Scientist: The target is an Activator of Hsp90 ATPase homologue 1/2-like C-terminal domain-containing protein from Bacteria.
Target sequence: MPKTIKQSVVLKGSPHQVYEMLMDEKIHAAFTGAGAKISRKKGGKFTAWDDYIEGTNLELVPDEKIVQKWRASDWPEGEYSEATFEMEKTKGGTKLTFTQTGMPDGNYADIKKGWVEFYWEPMEKFLGK
Starting binder sequence: MKRLSFRATLKAYQIARKFGEKVTKIERLENGVYAYFNKGSYLVIIFTDDEDLDNVTIIRRRR
Every structure and binding outcome discussed here is the output of a structure prediction model, not a measurement.
Trial 1 makes three mutations: M1L, R17E and R28K. In the binder, M1 sits in a loop against the target's N107, R17 in helix 1 against G33 and A34, and R28 in strand 1, salt-bridged to D74. What happens?

Colleague: Computed binding goes down, so the start stays the current lead. L1 loses N107, E17 keeps only G33, and K28 hardly reaches D74. Lysine keeps the positive charge, so the weaker hold on D74 may come from its different size and shape, but the three mutations can't be separated.

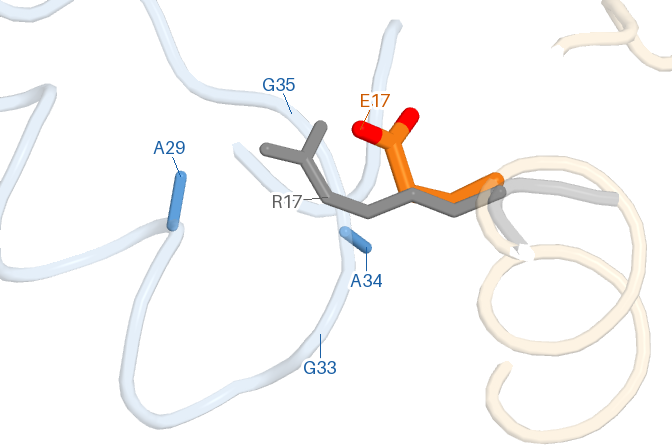
R17E in close-up, with the old side chain gray, the new one orange, and target residues A29, G33, A34 and G35 blue. The close-ups each come from a single predicted structure, whose polar contacts are dashed; some don't hold up in repeat predictions, and the text doesn't count them.

Scientist: Trial 2 is L10F alone. The binder's L10, in helix 1, packs against the target's W49, Y52 and F118. Does an aromatic ring suit that spot?

Colleague: The mutation is expected to reduce affinity, and the current lead stands. F10 keeps all three contacts and adds I53, while the binder's F6 gains A72. The contacts don't show the cost; the ring may simply be too bulky here.

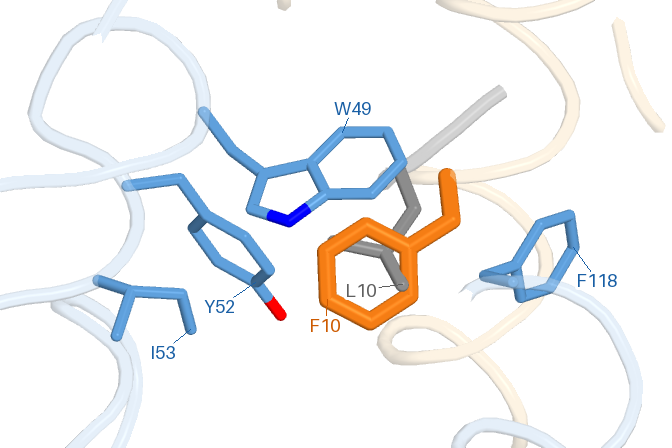
L10F in close-up, with target residues W49, Y52, I53 and F118.

Scientist: Trial 3 is Y13F, also alone and also in helix 1. Y13 packs on the target's W49, D50 and Y52 and hydrogen-bonds to D51. What does removing only the hydroxyl do?

Colleague: It lowers computed binding, so the current lead is unchanged. F13 still packs on W49, D50 and Y52, but the hydrogen bond to D51 is gone. That lost polar contact is the likeliest reason, though the binder's S5 also loses its backbone hydrogen bond to D110.

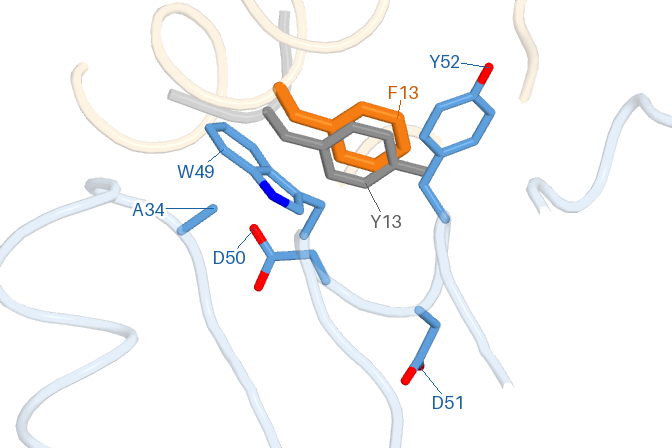
Y13F in close-up, with target residues A34, W49, D50, D51 and Y52.

Scientist: Trial 4 is M1F alone, replacing the loop methionine that packs on the target's N107.

Colleague: Computed binding goes down again, and the current lead holds. F1 finds no lasting contact on the target, and S5's backbone hydrogen bond to D110 disappears. The binder's R28 does gain Y52. Phenylalanine's stiffer, bulkier side chain probably settles less easily beside N107.

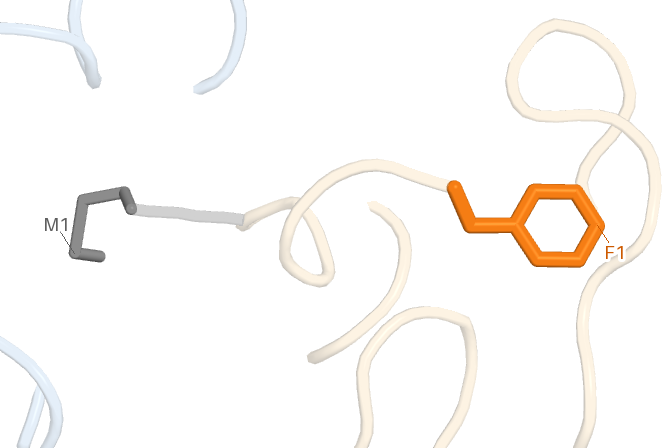
M1F in close-up, with the old binder laid onto the new pose; no target residue is close enough to be drawn.

Scientist: Trial 5 combines L4F, L10I and Y13H. L4 is a loop residue that only grazes the target's D110; L10 and Y13 have the helix 1 contacts already described.

Colleague: This one is expected to enhance affinity, and the triple mutant becomes the current lead. F4 still only grazes D110, I10 keeps W49, Y52 and F118, and H13 packs on Y52 alone. On paper that is less contact, so the contacts don't explain the gain, and no single mutation can claim it.

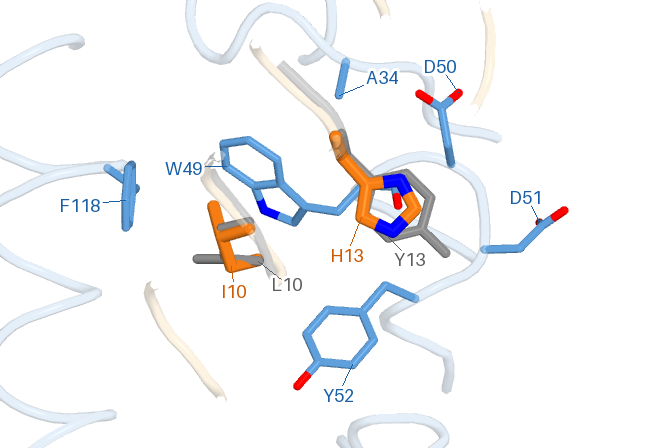
Y13H and L10I in close-up, with target residues A34, W49, D50, D51, Y52 and F118.

Scientist: On that lead, trial 6 makes K22R, R28Y and E51R. Loop residue K22 packs on the target's D50, R28 pairs with D74, and loop residue E51 forms a salt bridge with K113.

Colleague: Down goes computed binding, and the trio is dropped. R22 does gain salt bridges with D50 and D51. But Y28 packs on D74 without a charge to pair with it, and R51 sets a positive charge near positive K113. Those two losses may outweigh the gain.

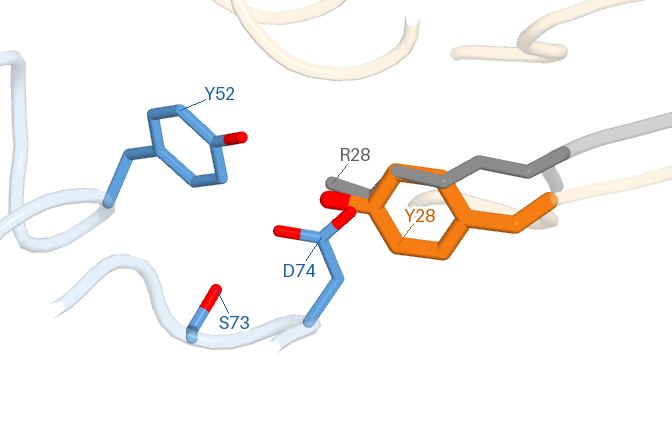
R28Y in close-up, with target residues Y52, S73 and D74.

Scientist: Trial 7 makes F4Y, K22L and D52E. F4 grazes the target's D110, K22 packs on D50, and loop residue D52 is salt-bridged to K113.

Colleague: Computed binding falls sharply, so the current lead stays. None of the three new residues holds a steady contact with the target. Leucine has no charge to attract D50, which may be part of the cost.

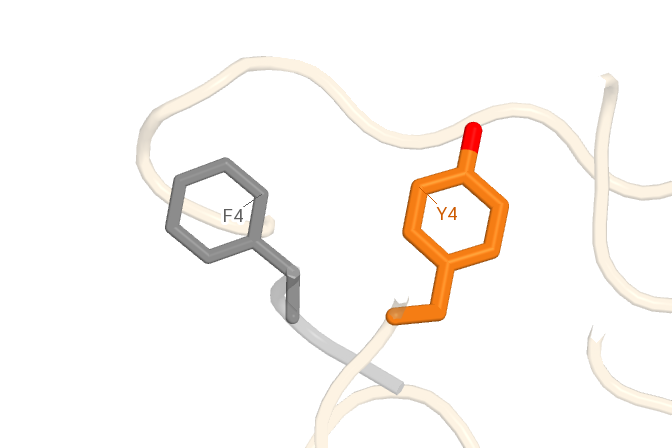
F4Y in close-up, with the old binder laid onto the new pose; no target residue is close enough to be drawn.

Scientist: Trial 8 makes M1Q, K11E and D52E. In the current lead, M1 only brushes the target's N107, K11 in helix 1 only brushes F118, and D52 pairs with K113.

Colleague: Together they are expected to reduce affinity by a large margin, and they are not kept. Q1 loses N107, E11 still just brushes F118, and E52 loses K113. Glutamate has aspartate's charge but is longer, so side-chain length may matter at 52.

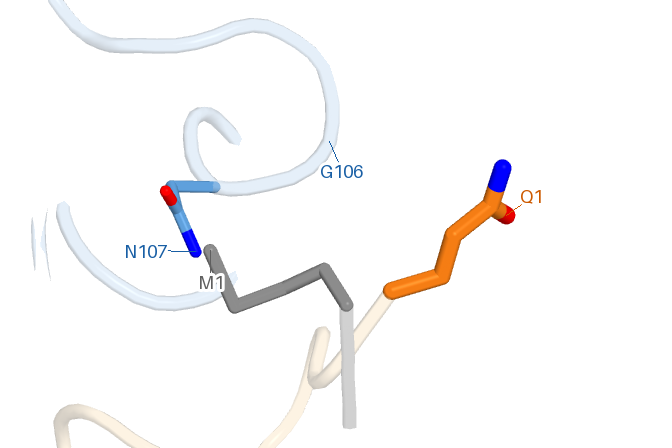
M1Q in close-up, with target residues G106 and N107.

Scientist: Trial 9 makes Q14R, V33F and E51D. Q14's side chain, in helix 1, hydrogen-bonds to the target's T32 backbone and packs on W49 and F118. V33, in strand 2, has no steady contact, and E51 pairs with K113.

Colleague: A steep drop in computed binding, and the current lead survives. The model no longer settles on a trustworthy binding arrangement, so there are no new contacts to interpret. A charged arginine may sit poorly between W49 and F118, but the other two mutations could also contribute.

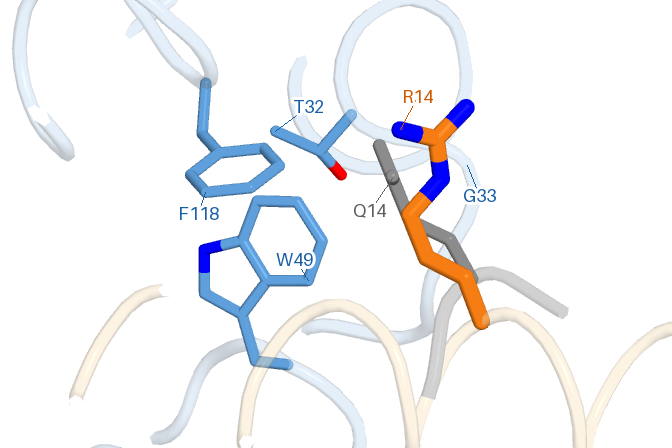
Q14R in close-up, with target residues T32, G33, W49 and F118.

Scientist: Trial 10 makes F6W, K11Y and R28H. F6, in helix 1, packs on the target's Y52, W70, D110 and I111, with a backbone hydrogen bond to D110. K11 brushes F118, and R28 pairs with D74.

Colleague: Computed binding goes down severely, so the lead is unchanged. Yet W6 touches more of the target, including G114, W115, F118 and Y119, and Y11 hydrogen-bonds to E117. Meanwhile R7 loses its salt bridge with E117, I10 and H13 lose Y52, and H28 loses its salt bridge with D74. The larger tryptophan may be displacing its neighbors.

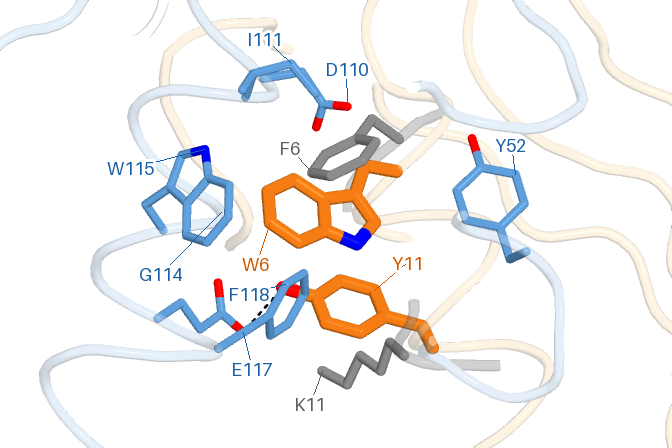
F6W and K11Y in close-up, with target residues Y52, D110, I111, G114, W115, E117 and F118.

Scientist: Trial 11 makes F4L, H13R and E51K. F4 grazes the target's D110, H13 packs on Y52, and E51 pairs with K113.

Colleague: The combination is expected to reduce affinity greatly, and it is set aside. L4 still grazes D110, and R13 keeps Y52 while its side chain gains a hydrogen bond to D50's backbone. K51, though, barely meets K113, where two positive charges would likely repel.

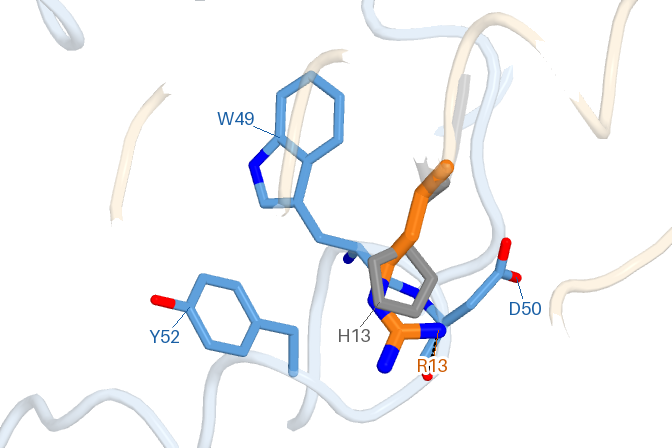
H13R in close-up, with target residues W49, D50 and Y52.

Scientist: Trial 12 makes R7Y, Q14F and R28H. R7, in helix 1, forms salt bridges with the target's D110 and E117 and packs on K113, G114 and F118. Q14 and R28 have the contacts already given.

Colleague: Again a very large fall in computed binding, and the current lead remains. No dependable pose emerges, so the new contacts can't be read. Tyrosine has no positive charge to offer D110 and E117, a plausible part of the loss.

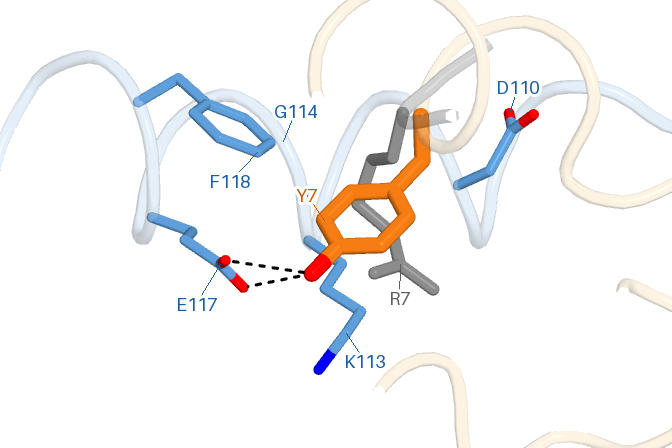
R7Y in close-up, with target residues D110, K113, G114, E117 and F118.

Scientist: Trial 13 is I10L alone, returning position 10 to leucine while F4 and H13 stay. I10 packs on the target's W49, Y52 and F118.

Colleague: Computed binding goes up, and this design becomes the current lead. L10 touches the same three residues, while the binder's H13 gains W49 and R17 loses A34. Leucine's different branching may let the helix sit better.

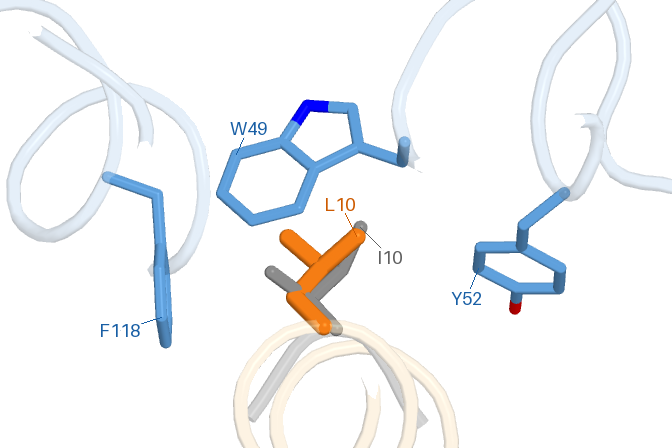
I10L in close-up, with target residues W49, Y52 and F118.

Scientist: On the new lead, trial 14 makes Q14Y, R17G and R28E. Q14 holds the target's T32, W49 and F118; R17 packs on G33 and pairs with D50; R28 pairs with D74.

Colleague: Computed binding plunges, and the lead keeps its place. Y14 and G17 make only glancing contacts. E28 puts a negative charge beside negative D74, so repulsion probably contributes.

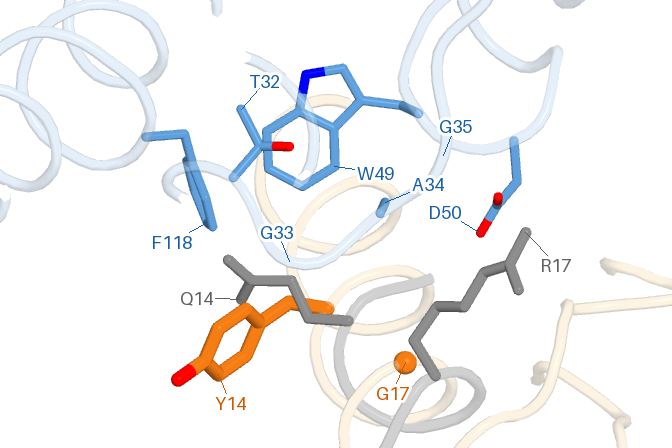
Q14Y and R17G in close-up, with target residues T32, G33, A34, G35, W49, D50 and F118.

Scientist: Trial 15 is F6I alone, at the helix 1 position that packs on the target's Y52, W70, D110 and I111.

Colleague: It is expected to reduce affinity, so F6 stays. I6 keeps Y52, I111 and the backbone hydrogen bond to D110, and gains W75 and N107, but it no longer packs on W70. H13 also loses W49, and K22 loses D50. The missing aromatic ring is the likely reason.

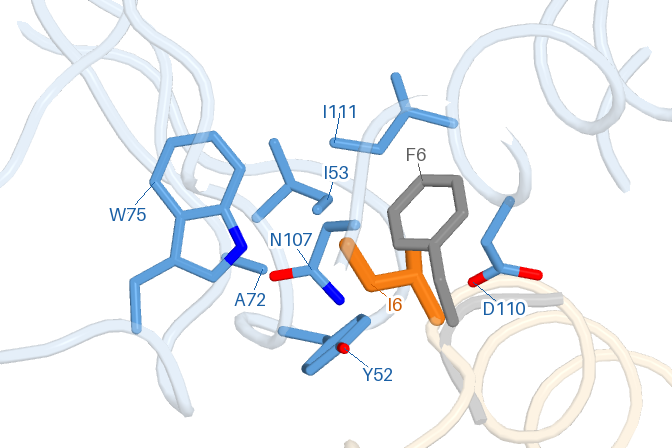
F6I in close-up, with target residues Y52, I53, A72, W75, N107, D110 and I111.

Scientist: Trial 16 is L10W alone, where L10 packs on the target's W49, Y52 and F118.

Colleague: Computed binding goes down, and the lead is kept. W10 retains those contacts and adds I53, W70, G114 and Y119. As with L10F, wider contact doesn't help, perhaps because the side chain is too large.

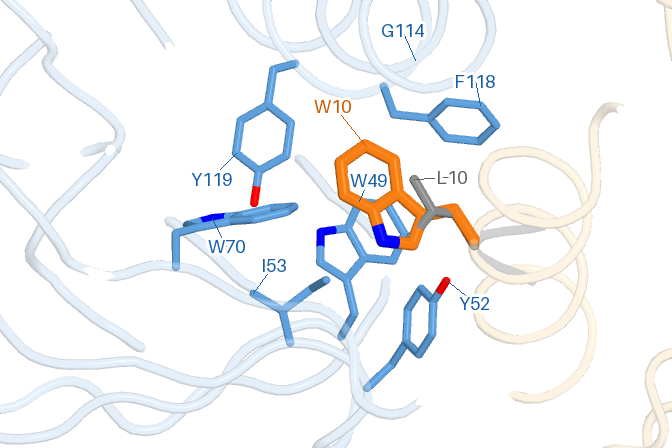
L10W in close-up, with target residues W49, Y52, I53, W70, G114, F118 and Y119.

Scientist: Which design is best overall?

Colleague: The one from trial 13, with computed binding far above the start. It differs by L4F and Y13H, whose separate effects were never isolated.
Final binder sequence: MKRFSFRATLKAHQIARKFGEKVTKIERLENGVYAYFNKGSYLVIIFTDDEDLDNVTIIRRRR

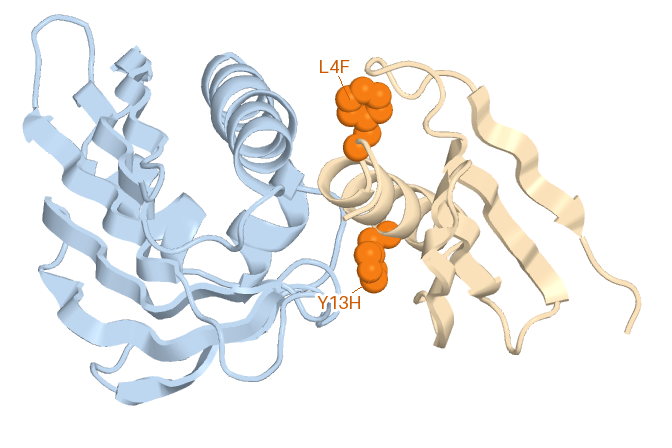
The whole final complex, with the target pale blue, the binder pale orange, and side chains that differ from the start as orange spheres.

Scientist: So what does this target want from a binder?

Colleague: The predictions favor a helix with a fitted greasy face. Position 10 wants leucine against W49, Y52 and F118: isoleucine, phenylalanine and tryptophan each compare worse in single swaps. Position 6 wants phenylalanine; isoleucine alone is worse, and tryptophan fails in a combination. Position 13 wants a polar ring near W49 and Y52: tyrosine beats phenylalanine, and histidine is in the best design, where its side chain also hydrogen-bonds to W49's backbone.

Around that face, the target's charges want opposite partners. Arginine at 7 serves D110 and E117, arginine at 17 serves D50, and arginine at 28 serves D74, while acids at 51 and 52 serve K113. Every replacement tried at these positions loses, as does every one at Q14, but always in combinations, so those lessons are less certain. Methionine at 1 is also favored; phenylalanine alone is worse there.

What to avoid is like charge facing like, and oversized side chains that collect contacts without improving predicted binding.